Side-chain replacements in a minibinder against a Gluconobacter STAS domain

The starting design is a helical minibinder of 89 residues that lays its first and fourth helices against a STAS domain-containing protein from Gluconobacter. Every structure and every effect on binding described here is computed, not measured.

Target sequence: MMTVLCLPADMGTAFAKHFLQQLRDQATDIVLDGGAVKRLGGRCFEILLSAQKTAHGRQARFFIQNPSAEFQKALELLGGTFLLEKENNQ

Starting binder: MTDIERVLIALFGFFDRLADLRLEGRDDDEGIREAIRELKARLREEGLEGHPIARATLEVDEESNPRKAVKRLAQLFLEARNEVFGFNL

Predicted structure:
């Protein structure tokens, strides 16, 4: 069963361990809500990169809905805007 | 601490530095170049040039296209993480 994980305002190192546990508890698809995000630190960025790779290795989807302007700008800076692309079977 | 762990920590610091630059409003191209230069200096200072991921990091060209350089560094960051922890979350 798919659950949307709401990301916190501060995706700093203190959140990283909890984030990993939440992702490990999801079954197949990974769906995140980015509407509250104000800060994205390096550890959580690494986890996002790993989460997409993991979902794709399972032939599952990785999707971030509702990314805040701050989240989008952070990903542009860190080189991770591909994480925001919609995924389809083509 | 192993060399790959030291490399991963350095890359960690680099991406945290970029996140801080954005919050400070200093994430222009020259700010990014400076952050990459600091990363490279740290790798050299710690004697990590022999590690393949550190060597690839030292070879990125932040001067011509710093944002492309960051995209390459994000790939190396994932590679370093996978080497330490494997392919699992």
């Amino acid at each position: 069963m798919m659950t949307v994980l709401c990301l916190p305002a501060d995706m700093g190192t203190a959140f990283a361990k909890h984030f990993l546990q939440q992702l490990r508890d999801q079954a197949t698809d990974i769906v995140l809500d980015g509407g509250a995000v104000k800060r994205l630190g390096g550890r959580c960025f690494e986890i996002l990169l790993s989460a997409q790779k993991t979902a794709h290795g399972r032939q599952a989807r990785f999707f971030i809905q509702n990314p805040s302007a701050e989240f989008q700008k952070a990903l542009e800076l860190l080189g991770g805007t591909f994480l925001l692309e919609k995924e389809n079977n083509q | 601490m192993t060399d790959i762990e030291r490399v991963l920590i350095a890359l960690f610091g680099f991406f945290d530095r970029l996140a801080d630059l954005r919050l400070e409003g200093r994430d222009d191209d020259e700010g990014i170049r400076e952050a990459i230069r600091e990363l490279k200096a740290r790798l050299r200072e710690e004697g990590l040039e022999g590690h393949p991921i550190a060597r690839a990091t030292l070879e990125v060209d932040e001067e011509s296209n710093p944002r492309k350089a960051v995209k390459r560094l994000a790939q190396l960051f994932l590679e370093a993480r996978n080497e330490v922890f494997g392919f699992n979350l």

On helix 1, binder F15 and L18 cover a hydrophobic patch formed by target F45, L77 and L78, while binder D16 hydrogen-bonds to the backbone of target G42. Helix 4 follows the target helix carrying F45, E46, L49 and K53, and the binder's tail places L89 among target L20, L23, S50, A51 and T54. Each round makes a replacement in the binder and compares the result with the template, meaning the best design so far.

Round 1 tries L78W on helix 4, where the leucine rests against target L49 and K53. The variant ranks lower, and the starting design remains the template. Tryptophan keeps both neighbours and adds target S50, but binder R22 loses its hydrogen bond to the backbone of target K38. The bulky ring may shift how the whole binder sits.

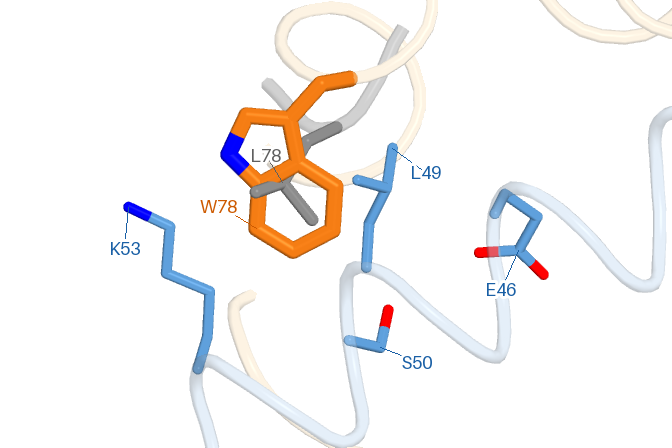
L78W with target E46, L49, S50 and K53, showing the old side chain in gray, the new one in orange and target residues in blue. Here and below, any dashes link polar atoms that lie close in one sampled model; the text follows the consensus of the predictions, so the two can differ.

Round 2 makes F77L next door, at a phenylalanine lying against target F45 and E46. This replacement is expected to enhance affinity and enters the template. Leucine touches the same residues, while binder F12 loses contact with target G42. A smaller side chain may fit more comfortably here, though the contacts alone do not explain the gain.

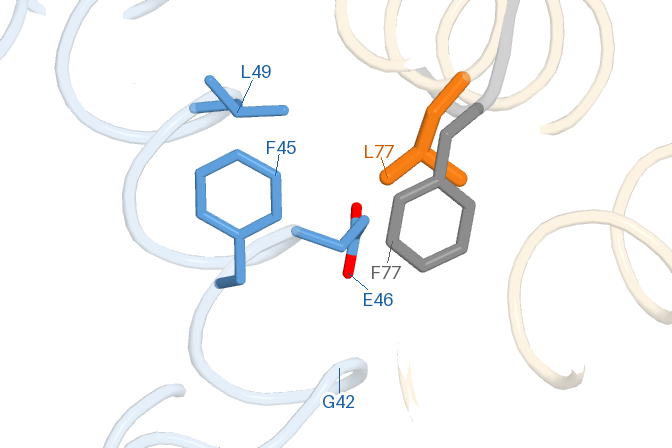
F77L beside target G42, F45, E46 and L49.

In round 3, L89A replaces the terminal leucine, which nestles among target L20, L23, S50, A51 and T54 and hydrogen-bonds through its backbone to target R24. The variant ranks far lower and is set aside. It cannot be placed on the target with confidence, so its contacts are unknown. The leucine probably anchors the tail by filling a pocket that alanine's methyl group cannot.

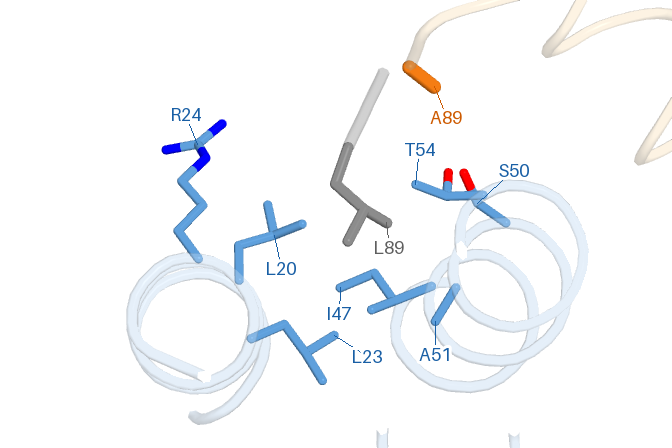
The site of L89A, with target L20, L23, R24, I47, S50, A51 and T54.

Round 4 introduces L18E on helix 1, where the leucine meets target L77 and L78. Affinity is expected to be greatly reduced, so leucine stays. Again no reliable binding arrangement emerges. A likely cause is the cost of stripping water from a carboxylate to press it against nonpolar side chains.

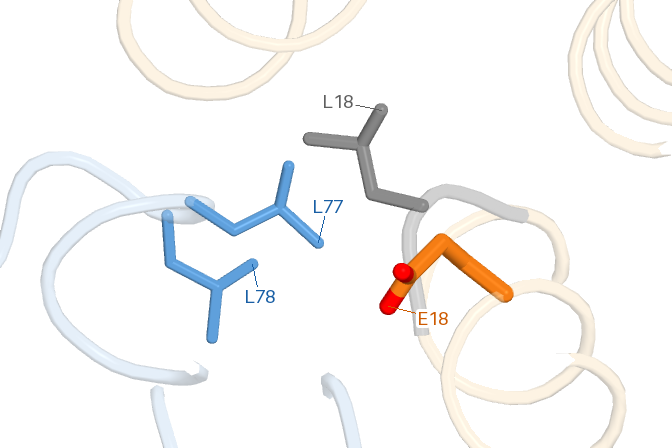
The site of L18E, with target L77 and L78.

Round 5 tests F87P in the tail, where the template's phenylalanine makes a backbone hydrogen bond to target T54. The variant ranks higher, and the template now carries F77L/F87P. Proline only grazes target S50 and T54, but the backbone of binder L89 gains a hydrogen bond to that threonine. Because proline restricts backbone rotation, it may hold the tail in a shape that seats the terminal leucine well.

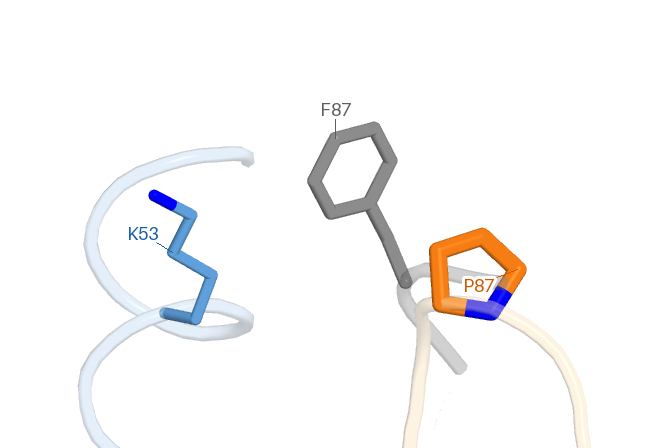
F87P shown with target K53.

Round 6 brings F12V to helix 1, at a ring that in the current template contacts target G42, R43 and E46. It is expected to enhance affinity greatly, and the template becomes F12V/F77L/F87P. Valine stays against target G42 and R43 without reaching E46, and binder L77 picks up target L49. Glycine leaves the target backbone exposed here, and a compact side chain plausibly lets the helices settle against it more easily.

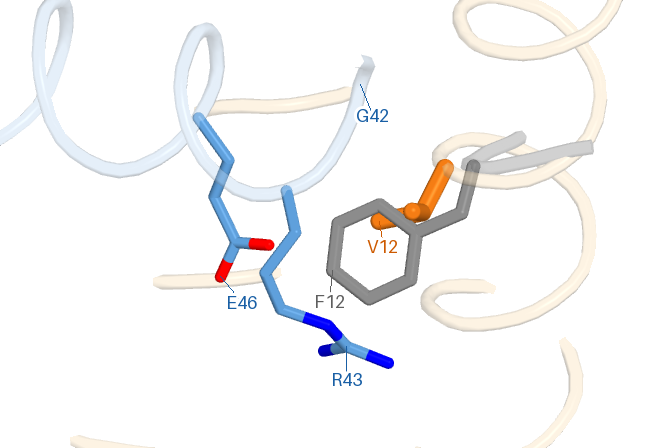
F12V facing target G42, R43 and E46.

One turn along the helix, round 7 makes D16S at the aspartate that hydrogen-bonds to the backbone of target G42. This design ranks far below the template and is dropped. The prediction gives it no dependable position on the target. Serine can form hydrogen bonds, but it may be too short to make this one.

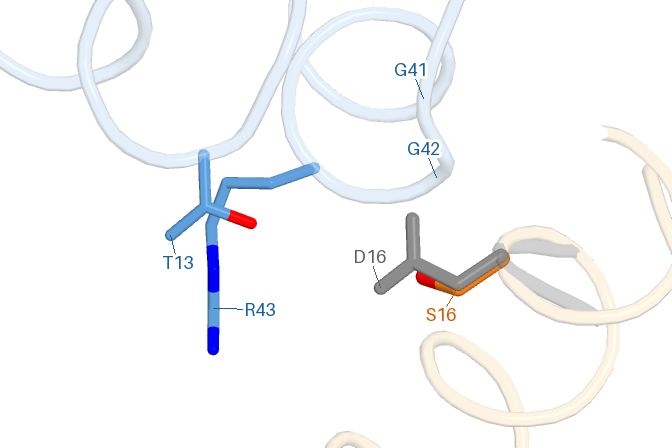
D16S laid onto the template's pose, with target T13, G41, G42 and R43.

Round 8 tries K71Y on helix 4, where the lysine just brushes target G79. The ranking is essentially unchanged, and the template keeps lysine. Tyrosine reaches target F82, but this added contact, apparently at the margin of the interface, brings no clear benefit.

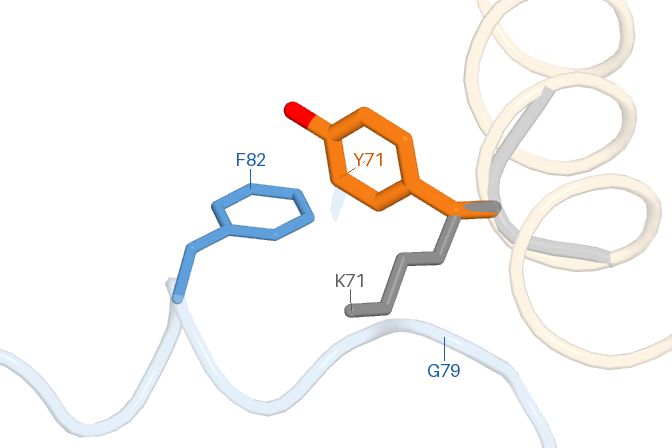
K71Y near target G79 and F82.

Round 9 makes L78R at the binder leucine that now lies against target L49, S50 and K53. A large reduction in affinity is expected, and the replacement is not kept. Arginine contacts target L49, K53 and F82 and hydrogen-bonds to target Q52. These contacts probably fail to repay the cost of placing a positive charge beside a lysine and hydrophobic groups. Together with the tryptophan variant, this suggests a site suited to a nonpolar side chain of moderate size.

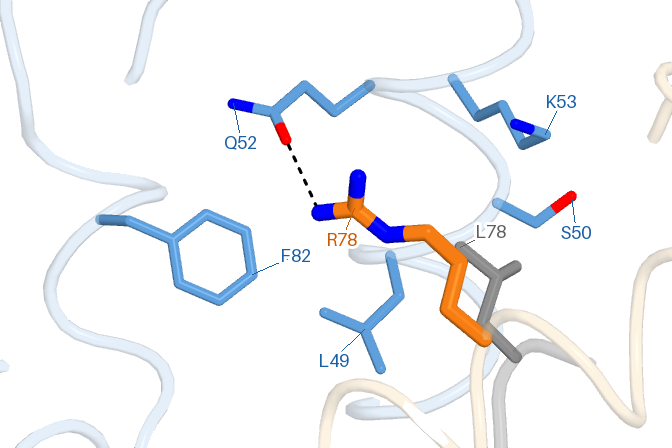
L78R among target L49, S50, Q52, K53 and F82.

In round 10, F85W changes a residue near the end of helix 4 that makes only glancing contact with target E46. The variant ranks about level with the template, which stays as it is. Tryptophan hardly touches that glutamate either, so the larger ring seems to find no further surface to cover.

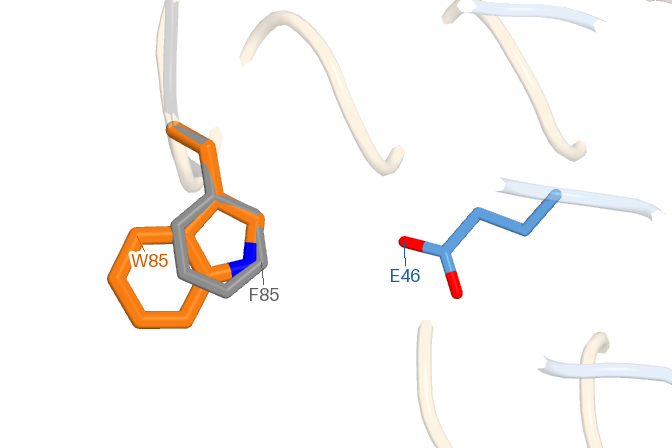
F85W alongside target E46.

Round 11 tests L89T, where the leucine sits among target L20, L23, S50, A51 and T54, its backbone hydrogen-bonded to target R24 and T54. The replacement is expected to reduce affinity, so leucine is retained. Threonine merely skims target S50 and T54, without those hydrogen bonds. Binder R81 is no longer close to the like charge of target R24, but any relief is evidently insufficient. As with alanine, the likely problem is a side chain too small for the pocket.

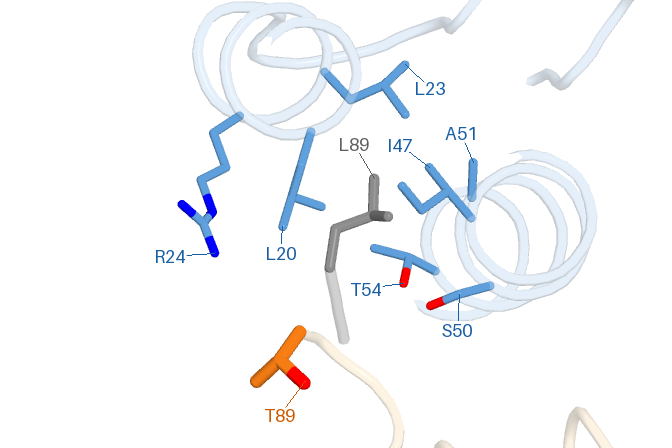
L89T with target L20, L23, R24, I47, S50, A51 and T54.

Round 12 applies D16Q to the aspartate bonded to the backbone of target G42. Predicted affinity holds steady, and aspartate remains in the template. Glutamine preserves the hydrogen bond, although binder V12 loses contact with target G42 and binder R22 loses target K38 and A74. Set beside serine, this suggests that reaching the target backbone matters more than carrying a negative charge.

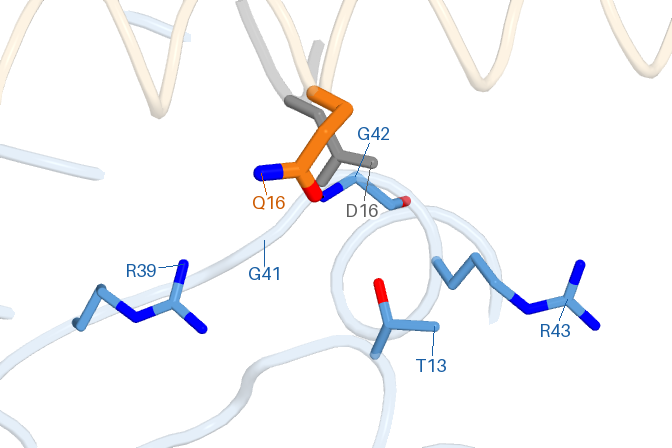
D16Q near target T13, R39, G41, G42 and R43.

Round 13 makes R81H on helix 4. The arginine lies against target E46 and S50, forming a salt bridge with the first and a hydrogen bond with the second, close to the positive charge of target R24. The two designs rank about equally, so arginine stays. Histidine touches and hydrogen-bonds to both target E46 and S50. Losing the salt bridge may be offset by losing the repulsion.

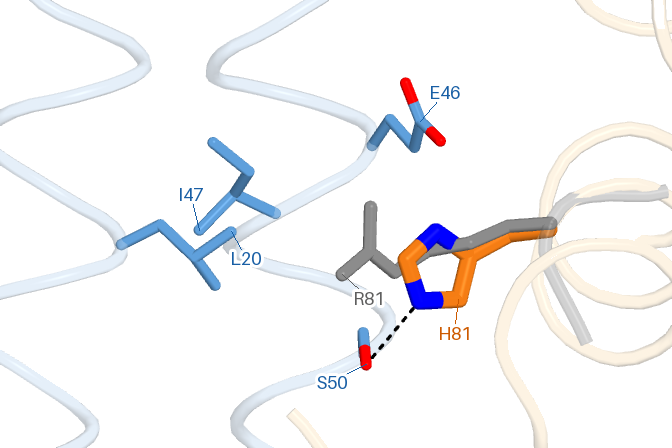
R81H beside target L20, E46, I47 and S50.

Round 14 tries V70I on helix 4, where the valine touches target L78. No appreciable change in affinity is expected, and the template is unaltered. Isoleucine reaches target L77 as well as L78, while binder L18 loses its contact with target L77. The extra carbon seems to redistribute packing more than add to it.

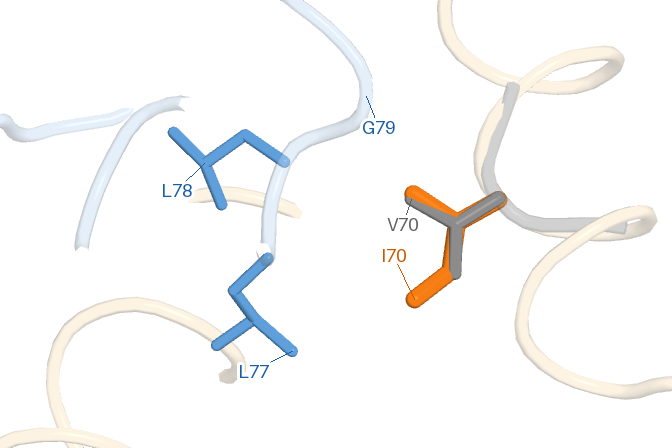
V70I with target L77, L78 and G79.

In round 15, R22L replaces a helix 1 arginine that hydrogen-bonds to the backbone of target K38, pairs with target E70 and stretches across target K73, A74 and L77. The ranking scarcely moves, and arginine is kept. Leucine retains only the contacts with target K73 and A74. The polar interactions may be worth little on balance, as is common where water competes for them.

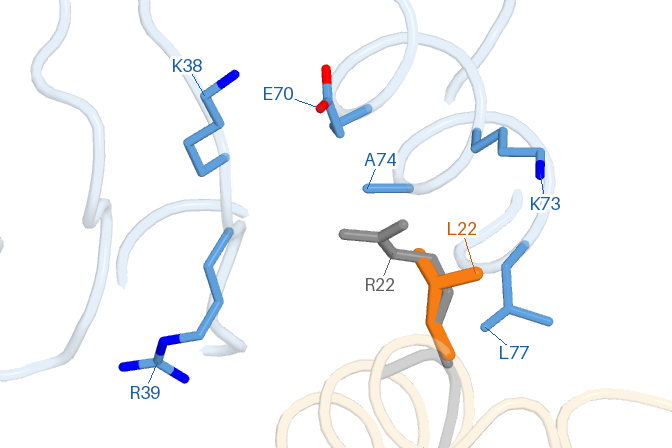
R22L with target K38, R39, E70, K73, A74 and L77.

Round 16 makes F15W on helix 1, at the ring resting on target F45 and L78. The variant ranks much lower, leaving the template in place. Tryptophan keeps both contacts and adds a hydrogen bond to the backbone of target L78, while binder R22 loses its bond to target K38. That loss is tolerated with D16Q and R22L, so the contacts do not readily explain the drop. The larger ring may simply crowd the site.

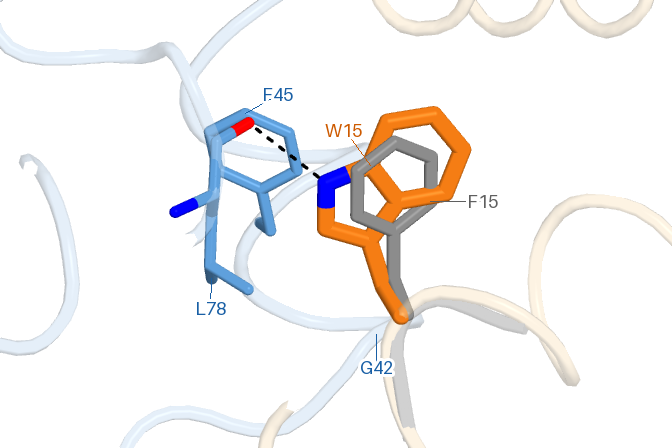
F15W against target G42, F45 and L78.

The best design of the series carries F12V/F77L/F87P and ranks far higher than the start.

Final binder: MTDIERVLIALVGFFDRLADLRLEGRDDDEGIREAIRELKARLREEGLEGHPIARATLEVDEESNPRKAVKRLAQLLLEARNEVFGPNL

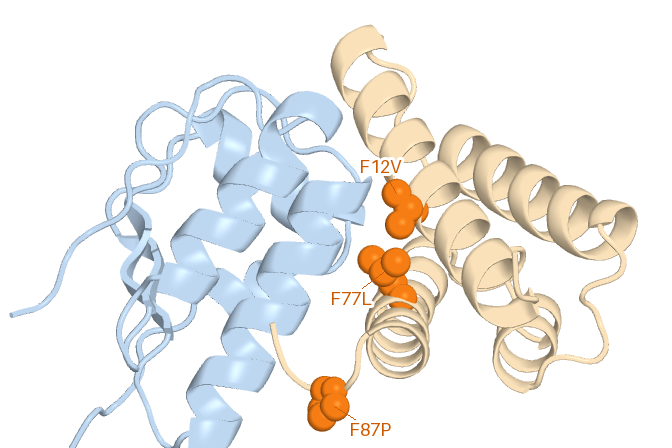
The whole final complex, with the target in pale blue, the binder in pale orange and the side chains of binder V12, L77 and P87 as orange spheres.

Against this target, the predictions favor hydrophobic side chains of well-matched size. Binder F15 and L18 cover the patch of target F45, L77 and L78. Binder L77 and L78 lie along the target helix around L49, and binder L89 fills the pocket by target L20 and L23, probably helped by proline at binder position 87. Opposite target G42, the predictions favor a compact residue such as valine at position 12 and, at position 16, a hydrogen-bonding side chain long enough to reach the backbone, either aspartate or glutamine.

Binder positions 22, 70, 71, 81 and 85 each tolerate the one alternative tried, with no predicted gain. The choices that rank lower, and are best avoided, are glutamate at 18, arginine at 78, tryptophan at 15 or 78, phenylalanine at 12, 77 or 87, and shortened side chains at 16 or 89. An added contact or hydrogen bond is no guarantee of higher predicted affinity if the side chain that makes it fits the site poorly.